# Antibody Mutations at an Acidic Protein Surface

The most distinctive residue of this site was a loop aspartate, touched by three heavy chain residues at once: a tryptophan, an arginine and an asparagine. The target was an amino acid-binding protein from Desulfovibrionaceae, and the sequence shown may be only one domain of it. The binder was an antibody Fv, one heavy and one light variable domain. Everything said here about structures and binding came from model predictions, not from experiments.

Target sequence: MFDRNVTKVVQDCILDSGIQAKVVAEKINKPYSTLMREINPFDASAKLGAETLLEIMKVTDDIRPLQFMAMEMGYDLDTGTA

Starting antibody, which served as the first reference: VH: QVQLVQSGAEVKKPGSSVKVSCKASGGNLDNLIISWVRQAPGQGLEWMGWIRTSTGNTNYAQKFQGRVIITADESSNTAYMELNSLKSEDTAVYYCAKLPTDLRLVPPGSTYPDPPIWGQGTMVTVSS VL: DIVLTQTPLSLPVSLGDQASISCRSSQSFVSYYGNTYIHWYLQKPGQSPKLLIYKTSNRASGVPDRFSGSGSGTDFTLKISRVEAEDLGVYFCSQSSGNRRWTFGAGTKLELK

Structure prediction before any mutation:
């Protein structure tokens, strides 16, 4: 179960982007194998850095990790009406 | 206040392609999210994809992946949606919409209406 | 992606009737990714959709108070306390999240008997 795990949310950004993870890795200048370990929510030894999180959000244009963090801090990130 | 004006109605043969334009007026197409939605006669709305105009980043609905190409040209203030390999089932009104891009960090329960801005729609008819 | 299921698809009414439209989501991913909300649109023939209710229960500007929205979890409802002729058309629920993938219900046509 991935409750309240921001790493899983970041993994979903890539999975839902329509961009191959290898291409995401190239765009953020990070080795593919390293990226795959860092976004794996089950890999306790590999940590997702804040800069990598930011770069993934930019490349995928997906702010769900930011929404997750806002909710964990007791706020709502209002994205308007769609 | 930005308004979106779309190109005129088109009649196409099966197997061909259509490219619908969406021009911003009363503002520019700088750093917007433009989404494309279609509606077949008597049917519901189908989301096709979006583009972030400043970066060219796109995201497509799975149904249209591989057939739809969404682009934007900041110099002409126009976004485009191209749908390839047309079938009779693609007969629909095609809308562009500007999605809200302002983000607000607010207490839960706060309300800020920021609706999408829709173009007038473009009828595309696919018939032999 | 989240699926929104609207019922009924057609709702014949007489003017003055109460009307109720349901929207059910396939998953409650709202709490996992943060707060995402159901919105309601009205589309009249030949027009683009117009926002009616935002964030489950808030009326958009100019929307009469005979319209109300409610719900939580996976189940959401739009109610019209007394249908007027200007209310006829197709009602859609919608949702989006931080990846801006946009989901619509199939629509409910509110029409005269």
């Amino acid at each position: 179960m991935f409750d309240r795990n921001v790493t899983k949310v970041v993994q979903d950004c890539i999975l839902d982007s329509g961009i191959q993870a290898k291409v995401v890795a190239e765009k953020i200048n990070k080795p593919y194998s390293t990226l795959m370990r860092e976004i794996n929510p089950f890999d306790a030894s590999a940590k997702l850095g804040a800069e990598t999180l930011l770069e993934i959000m930019k490349v995928t244009d997906d702010i769900r990790p930011l929404q997750f963090m806002a909710m964990e801090m007791g706020y709502d990130l209002d994205t308007g009406t769609a | 206040q930005v308004q979106l004006v779309q190109s005129g109605a088109e009649v196409k043969k099966p197997g061909s392609s259509v490219k619908v334009s969406c021009k911003a007026s009363g503002g520019n197409l700088d750093n917007l999210i433009i989404s494309w939605v279609r509606q077949a006669p008597g049917q519901g709305l189908e989301w096709m994809g979006w583009i972030r105009t400043s970066t060219g980043n796109t995201n497509y609905a799975q149904k249209f992946q591989g057939r739809v190409i969404i682009t934007a040209d900041e110099s002409s203030n126009t976004a485009y949606m191209e749908l390839n390999s047309l079938k009779s089932e693609d007969t629909a009104v095609y809308y562009c919409a500007k999605l809200p891009t302002d983000l607000r960090l607010v207490p839960p329960g706060s309300t800020y209406p920021d609706p999408p801005i829709w173009g007038q729609g473009t009828m595309v008819t696919v018939s032999s | 992606d989240i699926v929104l299921t609207q019922t009924p698809l057609s709702l014949p009414v007489s003017l003055g009737d109460q009307a109720s439209i349901s929207c059910r989501s396939s998953q409650s991913f709202v709490s996992y990714y943060g707060n995402t909300y159901i919105h309601w649109y009205l589309q009249k023939p030949g027009q683009s959709p117009k926002l009616l209710i935002y964030k489950t229960s808030n009326r958009a500007s100019g929307v009469p108070d005979r319209f109300s929205g409610s719900g939580s979890g996976t189940d959401f409802t739009l109610k019209i306390s007394r249908v007027e002729a200007e209310d006829l058309g197709v009602y859609f629920c919608s949702q989006s999240s931080g990846n801006r993938r946009w989901t619509f219900g199939a629509g409910t046509k509110l029409e005269l008997k």

Residues are numbered sequentially along each chain, not by an antibody scheme. The aspartate was target Asp61. Heavy Arg52 formed a salt bridge with it, heavy Trp50 lay against it, and heavy Asn57 hydrogen-bonded to it. The long CDR-H3 loop ran beside target Tyr75 to Thr81, while the light chain covered the helices around Val9, Asp12 and Arg64 and reached Asp78 through Lys55. Each mutant below was compared with the reference of its moment, and replaced it only if predicted to bind better.

## 1. Heavy Tyr112 to Phe, light Tyr33 to Phe, light Gly98 to Tyr

These mutations fell in CDR-H3, CDR-L1 and CDR-L3. Predicted binding was reduced, so the reference stayed. Light Tyr33 had hydrogen-bonded to target Asp12; Phe33 lost that bond and lay against Gln67, Phe68 and Met71. Light Gly98 had made backbone hydrogen bonds to Ile63 and Gln67, which Tyr98 exchanged for contact with Arg64. Heavy Phe112 gained a backbone hydrogen bond to Asp78. With contacts both lost and gained, the cause stayed unclear.

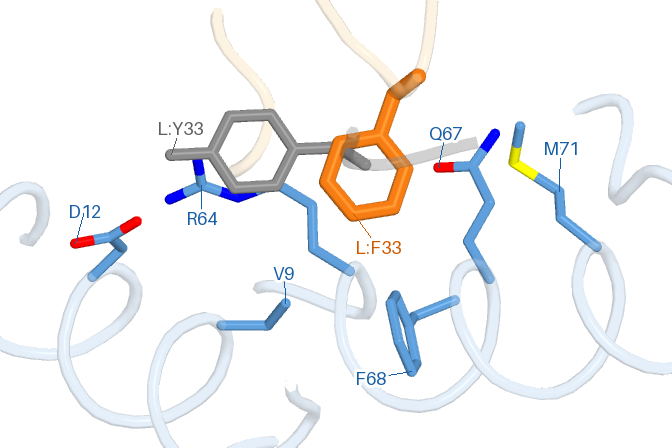
Light Tyr33 to Phe near target Asp12, Phe68 and Met71, with the old side chain in gray, the new one in orange and target residues in blue. Only one of the repeated predictions is pictured each time, with dashes for its possible hydrogen bonds; a bond that most other predictions lack is treated as absent in the text.

## 2. Heavy Pro113 to Ile, light Gly34 to Asn, light Tyr54 to Asp

The first mutation lay in CDR-H3, the second in CDR-L1 and the third in the light framework. Computed binding was essentially unchanged, and the reference was kept. Heavy residue 113 grazed target Thr81 before and after, and light residue 34 stayed at the margin near Met71. Light Asp54 kept Tyr54's contact with Thr81 and added a hydrogen bond to it, which may be why the swap was tolerated.

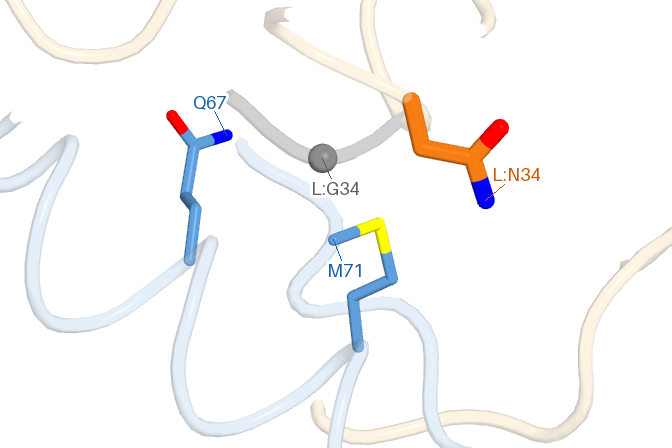
Light Gly34 to Asn, with target Gln67 and Met71.

## 3. Heavy Thr58 to Ala, light Ser31 to Asp, light Asn99 to Thr

Here the mutations sat in CDR-H2, CDR-L1 and CDR-L3. Predicted binding was strongly reduced, and the reference did not change. The model could no longer place the antibody reliably, so there were no new contacts to read. In the reference, light Asn99 had lain against target Asp62 and Arg64, while the other two residues were peripheral. Threonine lacks asparagine's amide, a possible reason for the loss, but the three mutations were not separated.

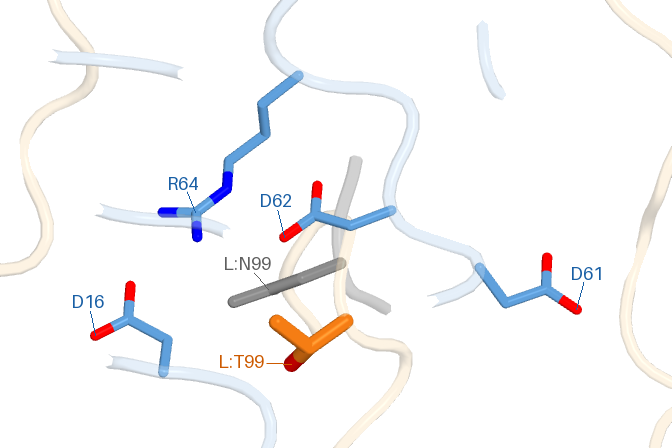
Light Asn99 to Thr, with target Asp16, Asp61, Asp62 and Arg64.

## 4. Heavy Pro100 to Ser, heavy Tyr112 to Phe, light Tyr33 to Phe

Two mutations were in CDR-H3 and one in CDR-L1. Predicted binding was improved, and all three were carried into a new reference. Heavy Ser100 touched Gly80 more lightly than Pro100 had, and Phe112 stayed at the edge of Asp78. Light Phe33 gave up Asp12 for Gln67, Phe68 and Met71, while neighboring Tyr32 picked up a hydrogen bond to Asp12. A nonpolar ring plausibly suited Phe68 and Met71. Yet both Phe mutations had also been in the first mutant, so their effect depended on their partners.

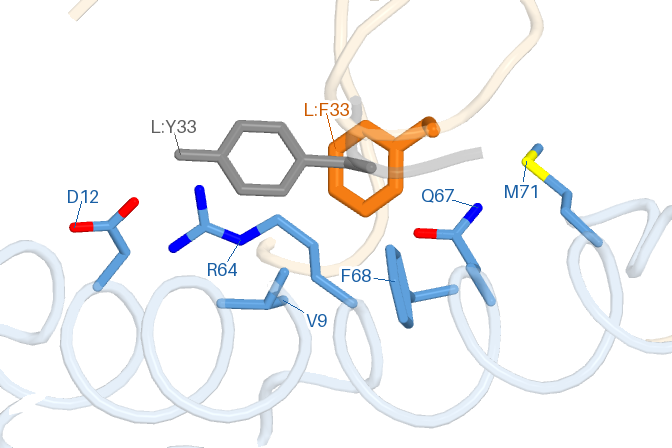
Light Tyr33 to Phe, with target Val9, Asp12, Arg64, Gln67, Phe68 and Met71.

## 5. Heavy Phe112 to Met, light Tyr54 to Pro, light Ser96 to Asp

These positions lay in CDR-H3, the light framework and CDR-L3. The combination was expected to reduce affinity, so the reference held. None of the three new side chains kept a lasting contact. Light Tyr54 had lain against target Thr81; Asp54 had earlier preserved that contact without a predicted penalty, so losing it with Pro54 may have contributed. New contacts to Thr81 from heavy Leu99, Ser100 and Pro113 did not make up the difference.

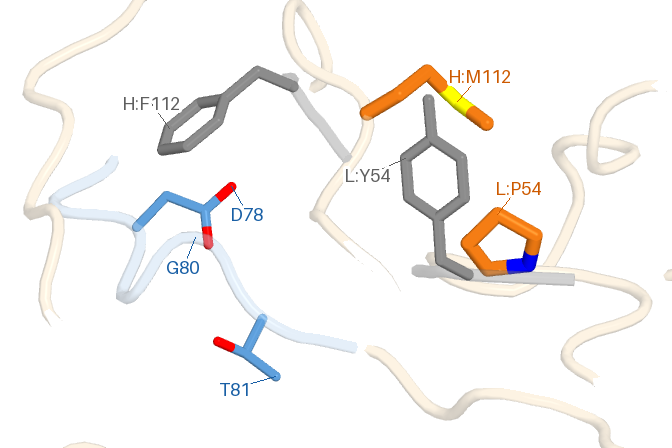
Heavy Phe112 to Met and light Tyr54 to Pro, with target Asp78, Gly80 and Thr81.

## 6. Heavy Thr111 to Lys, light Trp102 to Tyr

One mutation was in CDR-H3, the other in CDR-L3. Computed binding went down sharply, leaving the reference in place. No dependable arrangement of the complex emerged. Light Trp102 had covered target Ala82, whereas heavy Thr111 only skirted Asp78. Tyrosine is smaller than tryptophan and may have covered Ala82 less well, though the pair was not split to test this.

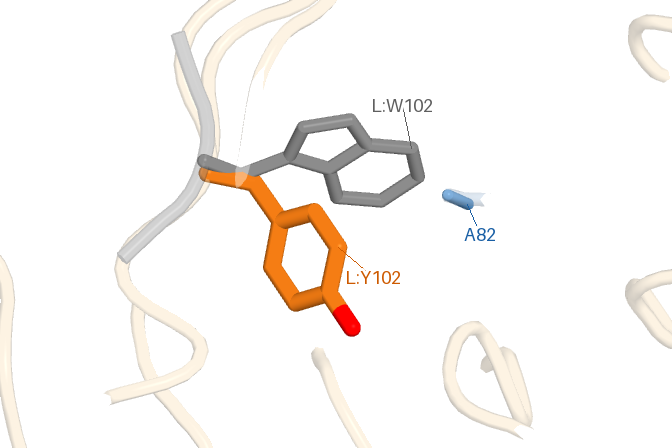
Light Trp102 to Tyr beside target Ala82.

## 7. Heavy Trp50 to Arg, heavy Arg52 to Phe, light Tyr32 to Leu

The heavy mutations were in CDR-H2 and the light one in CDR-L1. A large drop in binding was predicted, and the reference remained. The model lost confidence in how the two proteins met. Before mutation, Trp50 and Arg52 both engaged target Asp61, and light Tyr32 hydrogen-bonded to Asp12. Phenylalanine carries no charge, so losing Arg52's salt bridge was a likely contributor.

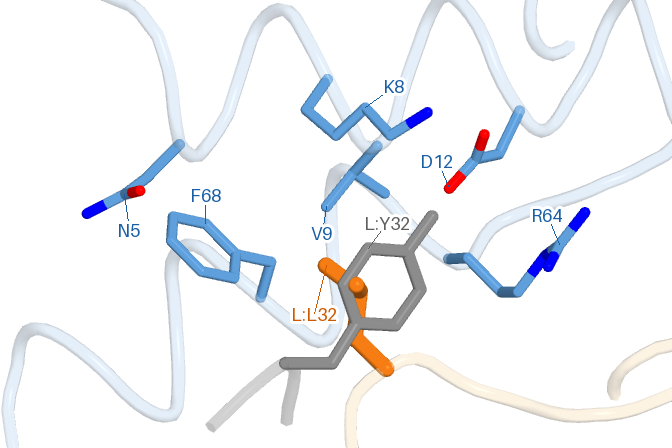
Light Tyr32 to Leu, with target Asn5, Lys8, Val9, Asp12, Arg64 and Phe68.

## 8. Heavy Asp102 to Asn, heavy Pro116 to Leu, light Tyr37 to Met

Two mutations fell in CDR-H3 and one in CDR-L1. Predicted binding was reduced, and the reference was retained. Light Tyr37 had hydrogen-bonded to target Asp76; Met37 merely skimmed Gln67. Methionine has no hydroxyl, which may account for part of the decline. Heavy residues 102 and 116 were marginal throughout, and a new salt bridge from light Arg100 to Asp61 did not rescue the mutant.

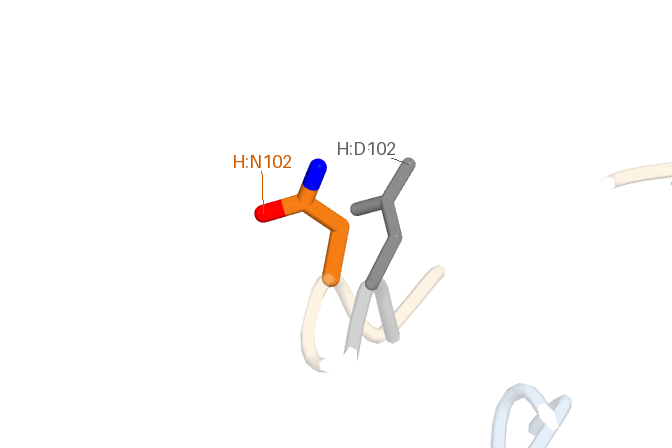
Heavy Asp102 to Asn, with no target residue close enough to be drawn.

## 9. Heavy Asn57 to Leu, heavy Leu105 to Ser, heavy Phe112 to Tyr

This mutant altered CDR-H2 once and CDR-H3 twice, returning residue 112 to its starting identity. It was expected to reduce affinity greatly, and the reference stood. The predicted complex was too uncertain to interpret. In the reference, Asn57 hydrogen-bonded to target Asp61, and Leu105 lay against Tyr75 and Leu77. Serine is small and polar, probably a poor replacement for leucine there, but its share of the loss was not isolated.

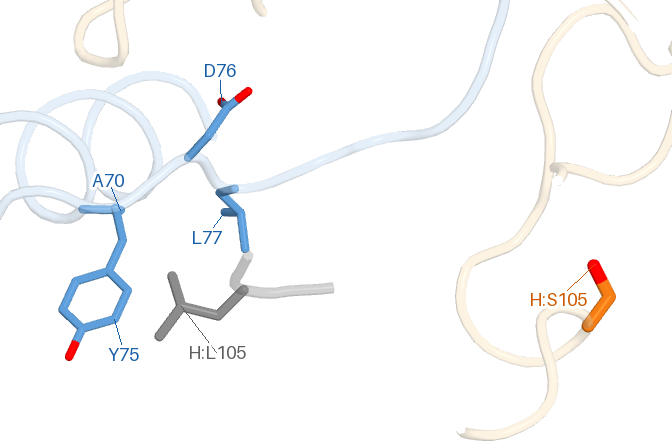
Heavy Leu105 to Ser, with the mutant laid onto the earlier design's pose and target Ala70, Tyr75, Asp76 and Leu77 shown.

## 10. Heavy Asp102 to Pro, heavy Arg104 to Glu, light Ser31 to Glu

The heavy mutations were in CDR-H3, the light one in CDR-L1. Computed binding went down, so nothing was carried forward. Heavy residue 104 kept its backbone-to-backbone hydrogen bond with target Asp78, but its side chain changed from positive to negative. Repulsion from the acidic surroundings is a reasonable explanation. Pro102 still brushed Asp78, and light Glu31 came only marginally near Arg4.

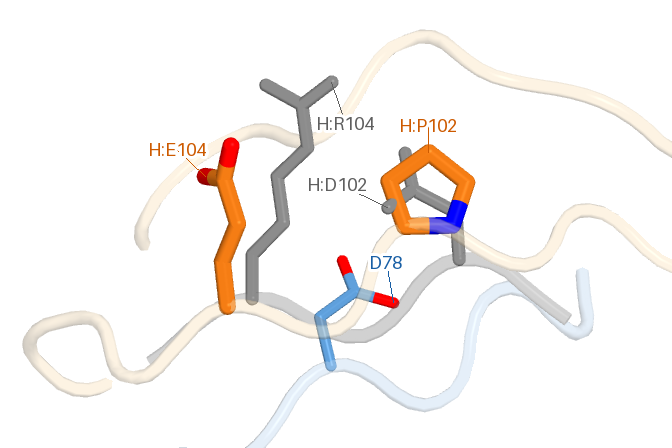
Heavy Arg104 to Glu and heavy Asp102 to Pro, with target Asp78.

## 11. Light Ser31 to Thr, light Lys55 to Tyr, light Asn99 to Arg

All three mutations were in the light chain, one in each CDR. Predicted binding was strongly reduced, and the reference persisted. Again, the model gave no trustworthy placement. Lys55 had formed a salt bridge with target Asp78, and Asn99 had contacted Asp62 and Arg64. Tyrosine cannot supply lysine's positive charge, a plausible source of some of the loss.

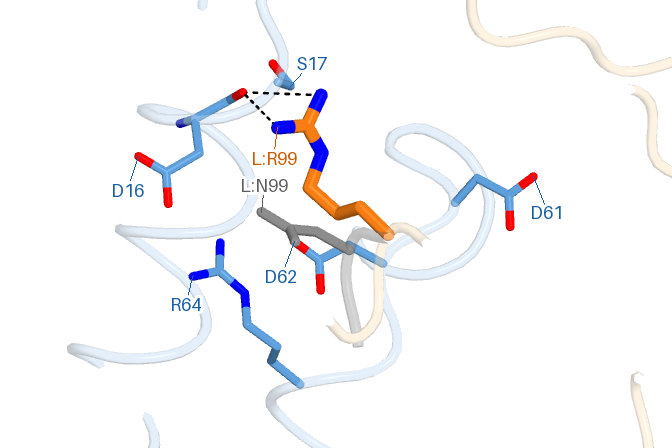
Light Asn99 to Arg, with target Asp16, Ser17, Asp61, Asp62 and Arg64.

## 12. Heavy Thr111 to Glu, light Tyr32 to Asn, light Lys55 to Tyr

The mutations lay in CDR-H3, CDR-L1 and CDR-L2. The outcome was reduced predicted binding, with the reference unchanged. This time the contacts were readable. Light Tyr55 lay against target Asp78 and hydrogen-bonded to it, but the salt bridge was gone; that missing charge pair may have mattered. Light Asn32 left Val9 and Asp12 for Met71, hydrogen-bonding to its backbone, and heavy Glu111 lost Thr111's slight contact with Asp78.

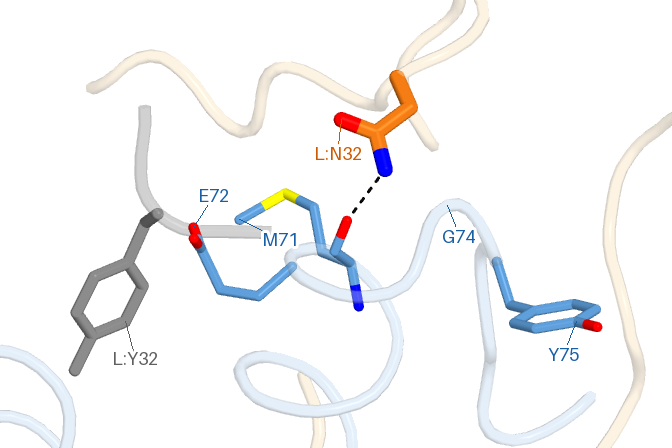
Light Tyr32 to Asn, with the old binder laid onto the new pose and target Met71, Glu72, Gly74 and Tyr75 shown.

## 13. Heavy Asn57 to Val, heavy Arg104 to Lys

One mutation was in CDR-H2 and the other in CDR-H3. Predicted binding was improved, and both entered the new reference. Asn57's hydrogen bond to target Asp61 gave way to Val57 resting against the same residue. Lys104 preserved the backbone bond with Asp78 and, unlike Glu104, the positive charge, which probably helped it to be accepted. Heavy Asn59 also gained a hydrogen bond to the backbone of Asp16. The gain could not be assigned to either mutation.

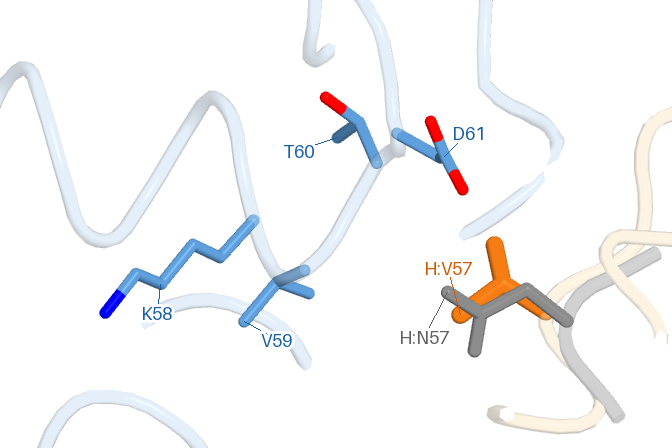
Heavy Asn57 to Val, with target Lys58, Val59, Thr60 and Asp61.

## 14. Heavy Arg52 to Tyr, light Gly98 to His, light Arg101 to Ala

These mutations were in CDR-H2 and, twice, CDR-L3. Computed binding fell a long way, and the reference was unaffected. The interface could not be modelled with confidence. Arg52 had held its salt bridge with target Asp61, Gly98 its backbone bonds to Ile63 and Gln67, and Arg101 a faint contact with Asp16. As with Phe52, an uncharged ring at 52 could not pair with Asp61, a likely part of the problem.

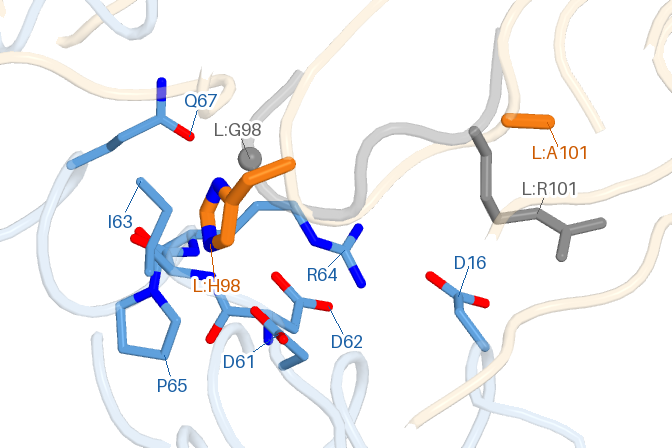
Light Gly98 to His and light Arg101 to Ala, with the mutant laid onto the earlier design's pose near target Asp16, Asp61, Ile63 and Gln67.

## 15. Heavy Leu103 to Ile, heavy Pro113 to Phe, light Gly98 to Tyr

Two mutations were in CDR-H3 and one in CDR-L3. The mutant was expected to enhance affinity, and all three mutations joined the reference. Heavy Ile103 kept target Ile63 and exchanged Thr79 for Leu77. Phe113 newly covered Gly80 and Thr81, and its larger surface may have helped. Light Tyr98 again lost Gly98's backbone bonds but contacted Arg64 and Ala82. The same Tyr98 had been in the weaker first mutant, so its value was not settled.

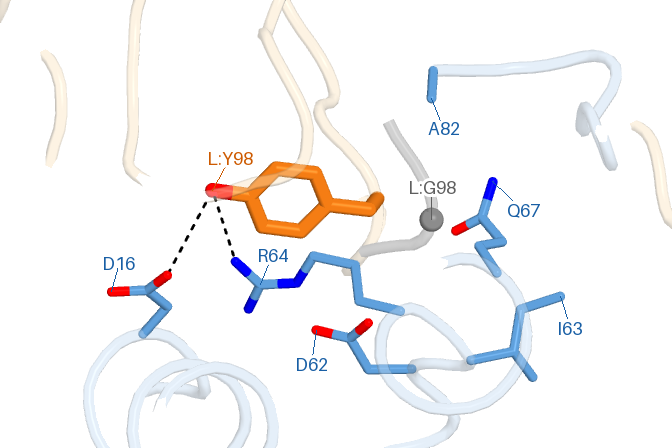
Light Gly98 to Tyr, with target Asp16, Asp62, Ile63, Arg64, Gln67 and Ala82.

## 16. Heavy Leu105 to Val, light Tyr32 to Phe, light His39 to Asp

The sites were CDR-H3 and, for both light mutations, CDR-L1. Predicted binding was reduced, and the reference stayed. Light Tyr32 now hydrogen-bonded to target Asn5 and touched Lys8 and Val9; Phe32, without the hydroxyl, turned to Phe68 and Met71. That lost polar contact may have been costly. Heavy Val105 held Tyr75 but not Leu77, and light residue 39 was marginal either way.

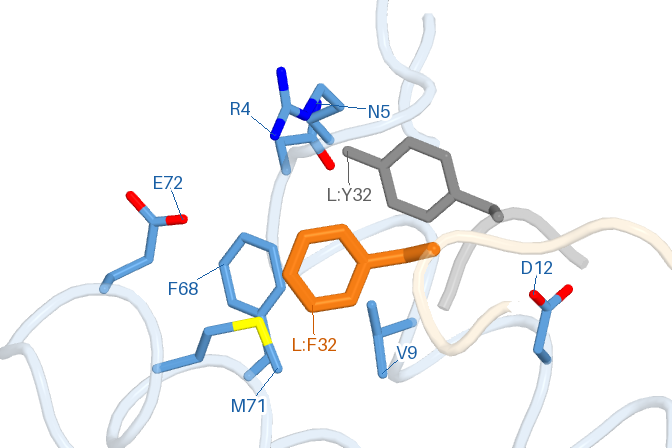
Light Tyr32 to Phe, with target Arg4, Asn5, Val9, Asp12, Phe68, Met71 and Glu72.

## 17. Heavy Ser100 to Thr, heavy Leu105 to Phe, light Tyr32 to Met

Two mutations were in CDR-H3, one in CDR-L1. Computed binding went down, and none was adopted. Heavy Thr100 kept target Gly80 and added Thr81, while Phe105 held both Tyr75 and Leu77. Light Met32 lost the hydrogen bond to Asn5 and shifted to Phe68 and Met71, much as Phe32 had. The missing hydroxyl is again a plausible reason, though not an isolated one.

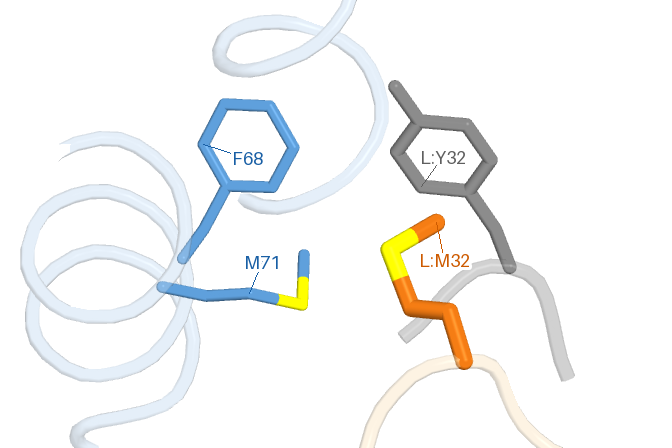
Light Tyr32 to Met, with the old binder laid onto the new pose and target Phe68 and Met71 shown.

## 18. Heavy Leu105 to Phe, light Ser31 to Ala, light Ser96 to Gly

The mutations sat in CDR-H3, CDR-L1 and CDR-L3. Predicted binding was improved, and all three were kept. Heavy Phe105 retained target Tyr75 and Leu77, where its larger nonpolar ring may have been an advantage. Light residue 31 had no lasting contact before or after, and Gly96 gave up Ser96's hydrogen bond to the backbone of Thr81. Because Phe105 had also been in the preceding, weaker mutant, its company evidently mattered.

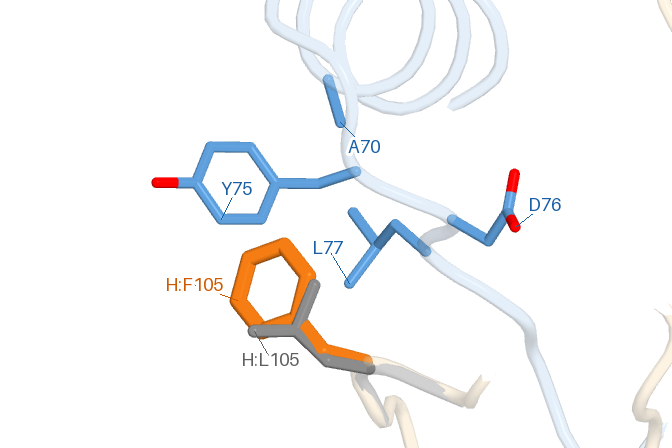
Heavy Leu105 to Phe, with target Ala70, Tyr75, Asp76 and Leu77.

## The final design

This last reference was the overall best, with a large predicted improvement over the starting antibody. It combined heavy Val57, Ser100, Ile103, Lys104, Phe105, Phe112 and Phe113 with light Ala31, Phe33, Gly96 and Tyr98.

Final antibody: VH: QVQLVQSGAEVKKPGSSVKVSCKASGGNLDNLIISWVRQAPGQGLEWMGWIRTSTGVTNYAQKFQGRVIITADESSNTAYMELNSLKSEDTAVYYCAKLSTDIKFVPPGSTFFDPPIWGQGTMVTVSS VL: DIVLTQTPLSLPVSLGDQASISCRSSQSFVAYFGNTYIHWYLQKPGQSPKLLIYKTSNRASGVPDRFSGSGSGTDFTLKISRVEAEDLGVYFCSQGSYNRRWTFGAGTKLELK

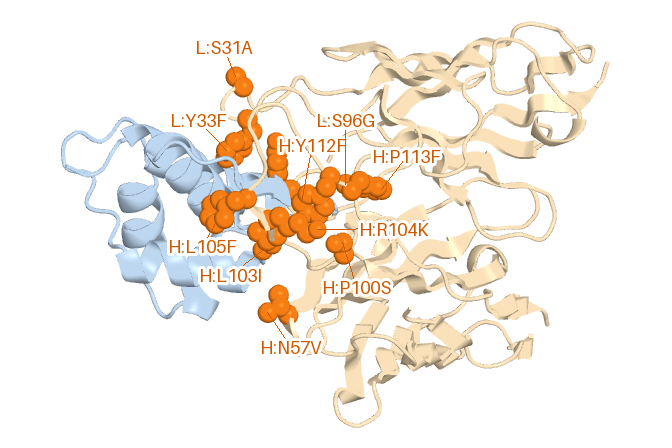
The whole final complex, with the target in pale blue, the binder in pale orange and the side chains that differ from the start as orange spheres.

## What this target wants from a binder

The predictions favor positive charge opposite the target's aspartates. Heavy Arg52 should stay to pair with Asp61, since groups containing Phe or Tyr there fell sharply. Light Lys55 should stay to pair with Asp78, and heavy 104 looks best kept basic. New acidic side chains are best avoided: every group that added one was predicted to be weaker, except the group with light Asp54, which was unchanged.

Along Tyr75 to Thr81, the predictions favor broad nonpolar side chains in CDR-H3. Heavy 105 calls for Leu or Phe, as groups with Ser or Val lost ground, while Phe had mixed results. Phe at 112 and 113 belongs to the final design, in contact with Gly80 and Thr81 respectively.

On the light chain, Tyr32 is worth keeping, because groups with Leu, Asn, Phe or Met all scored lower. Phe33 suits Phe68 and Met71, and Tyr98 can work, but both also appeared in a weaker mutant. Asn99 and Trp102 are safer left alone. Since most mutations were tested in groups, these are preferences to test singly, not rules.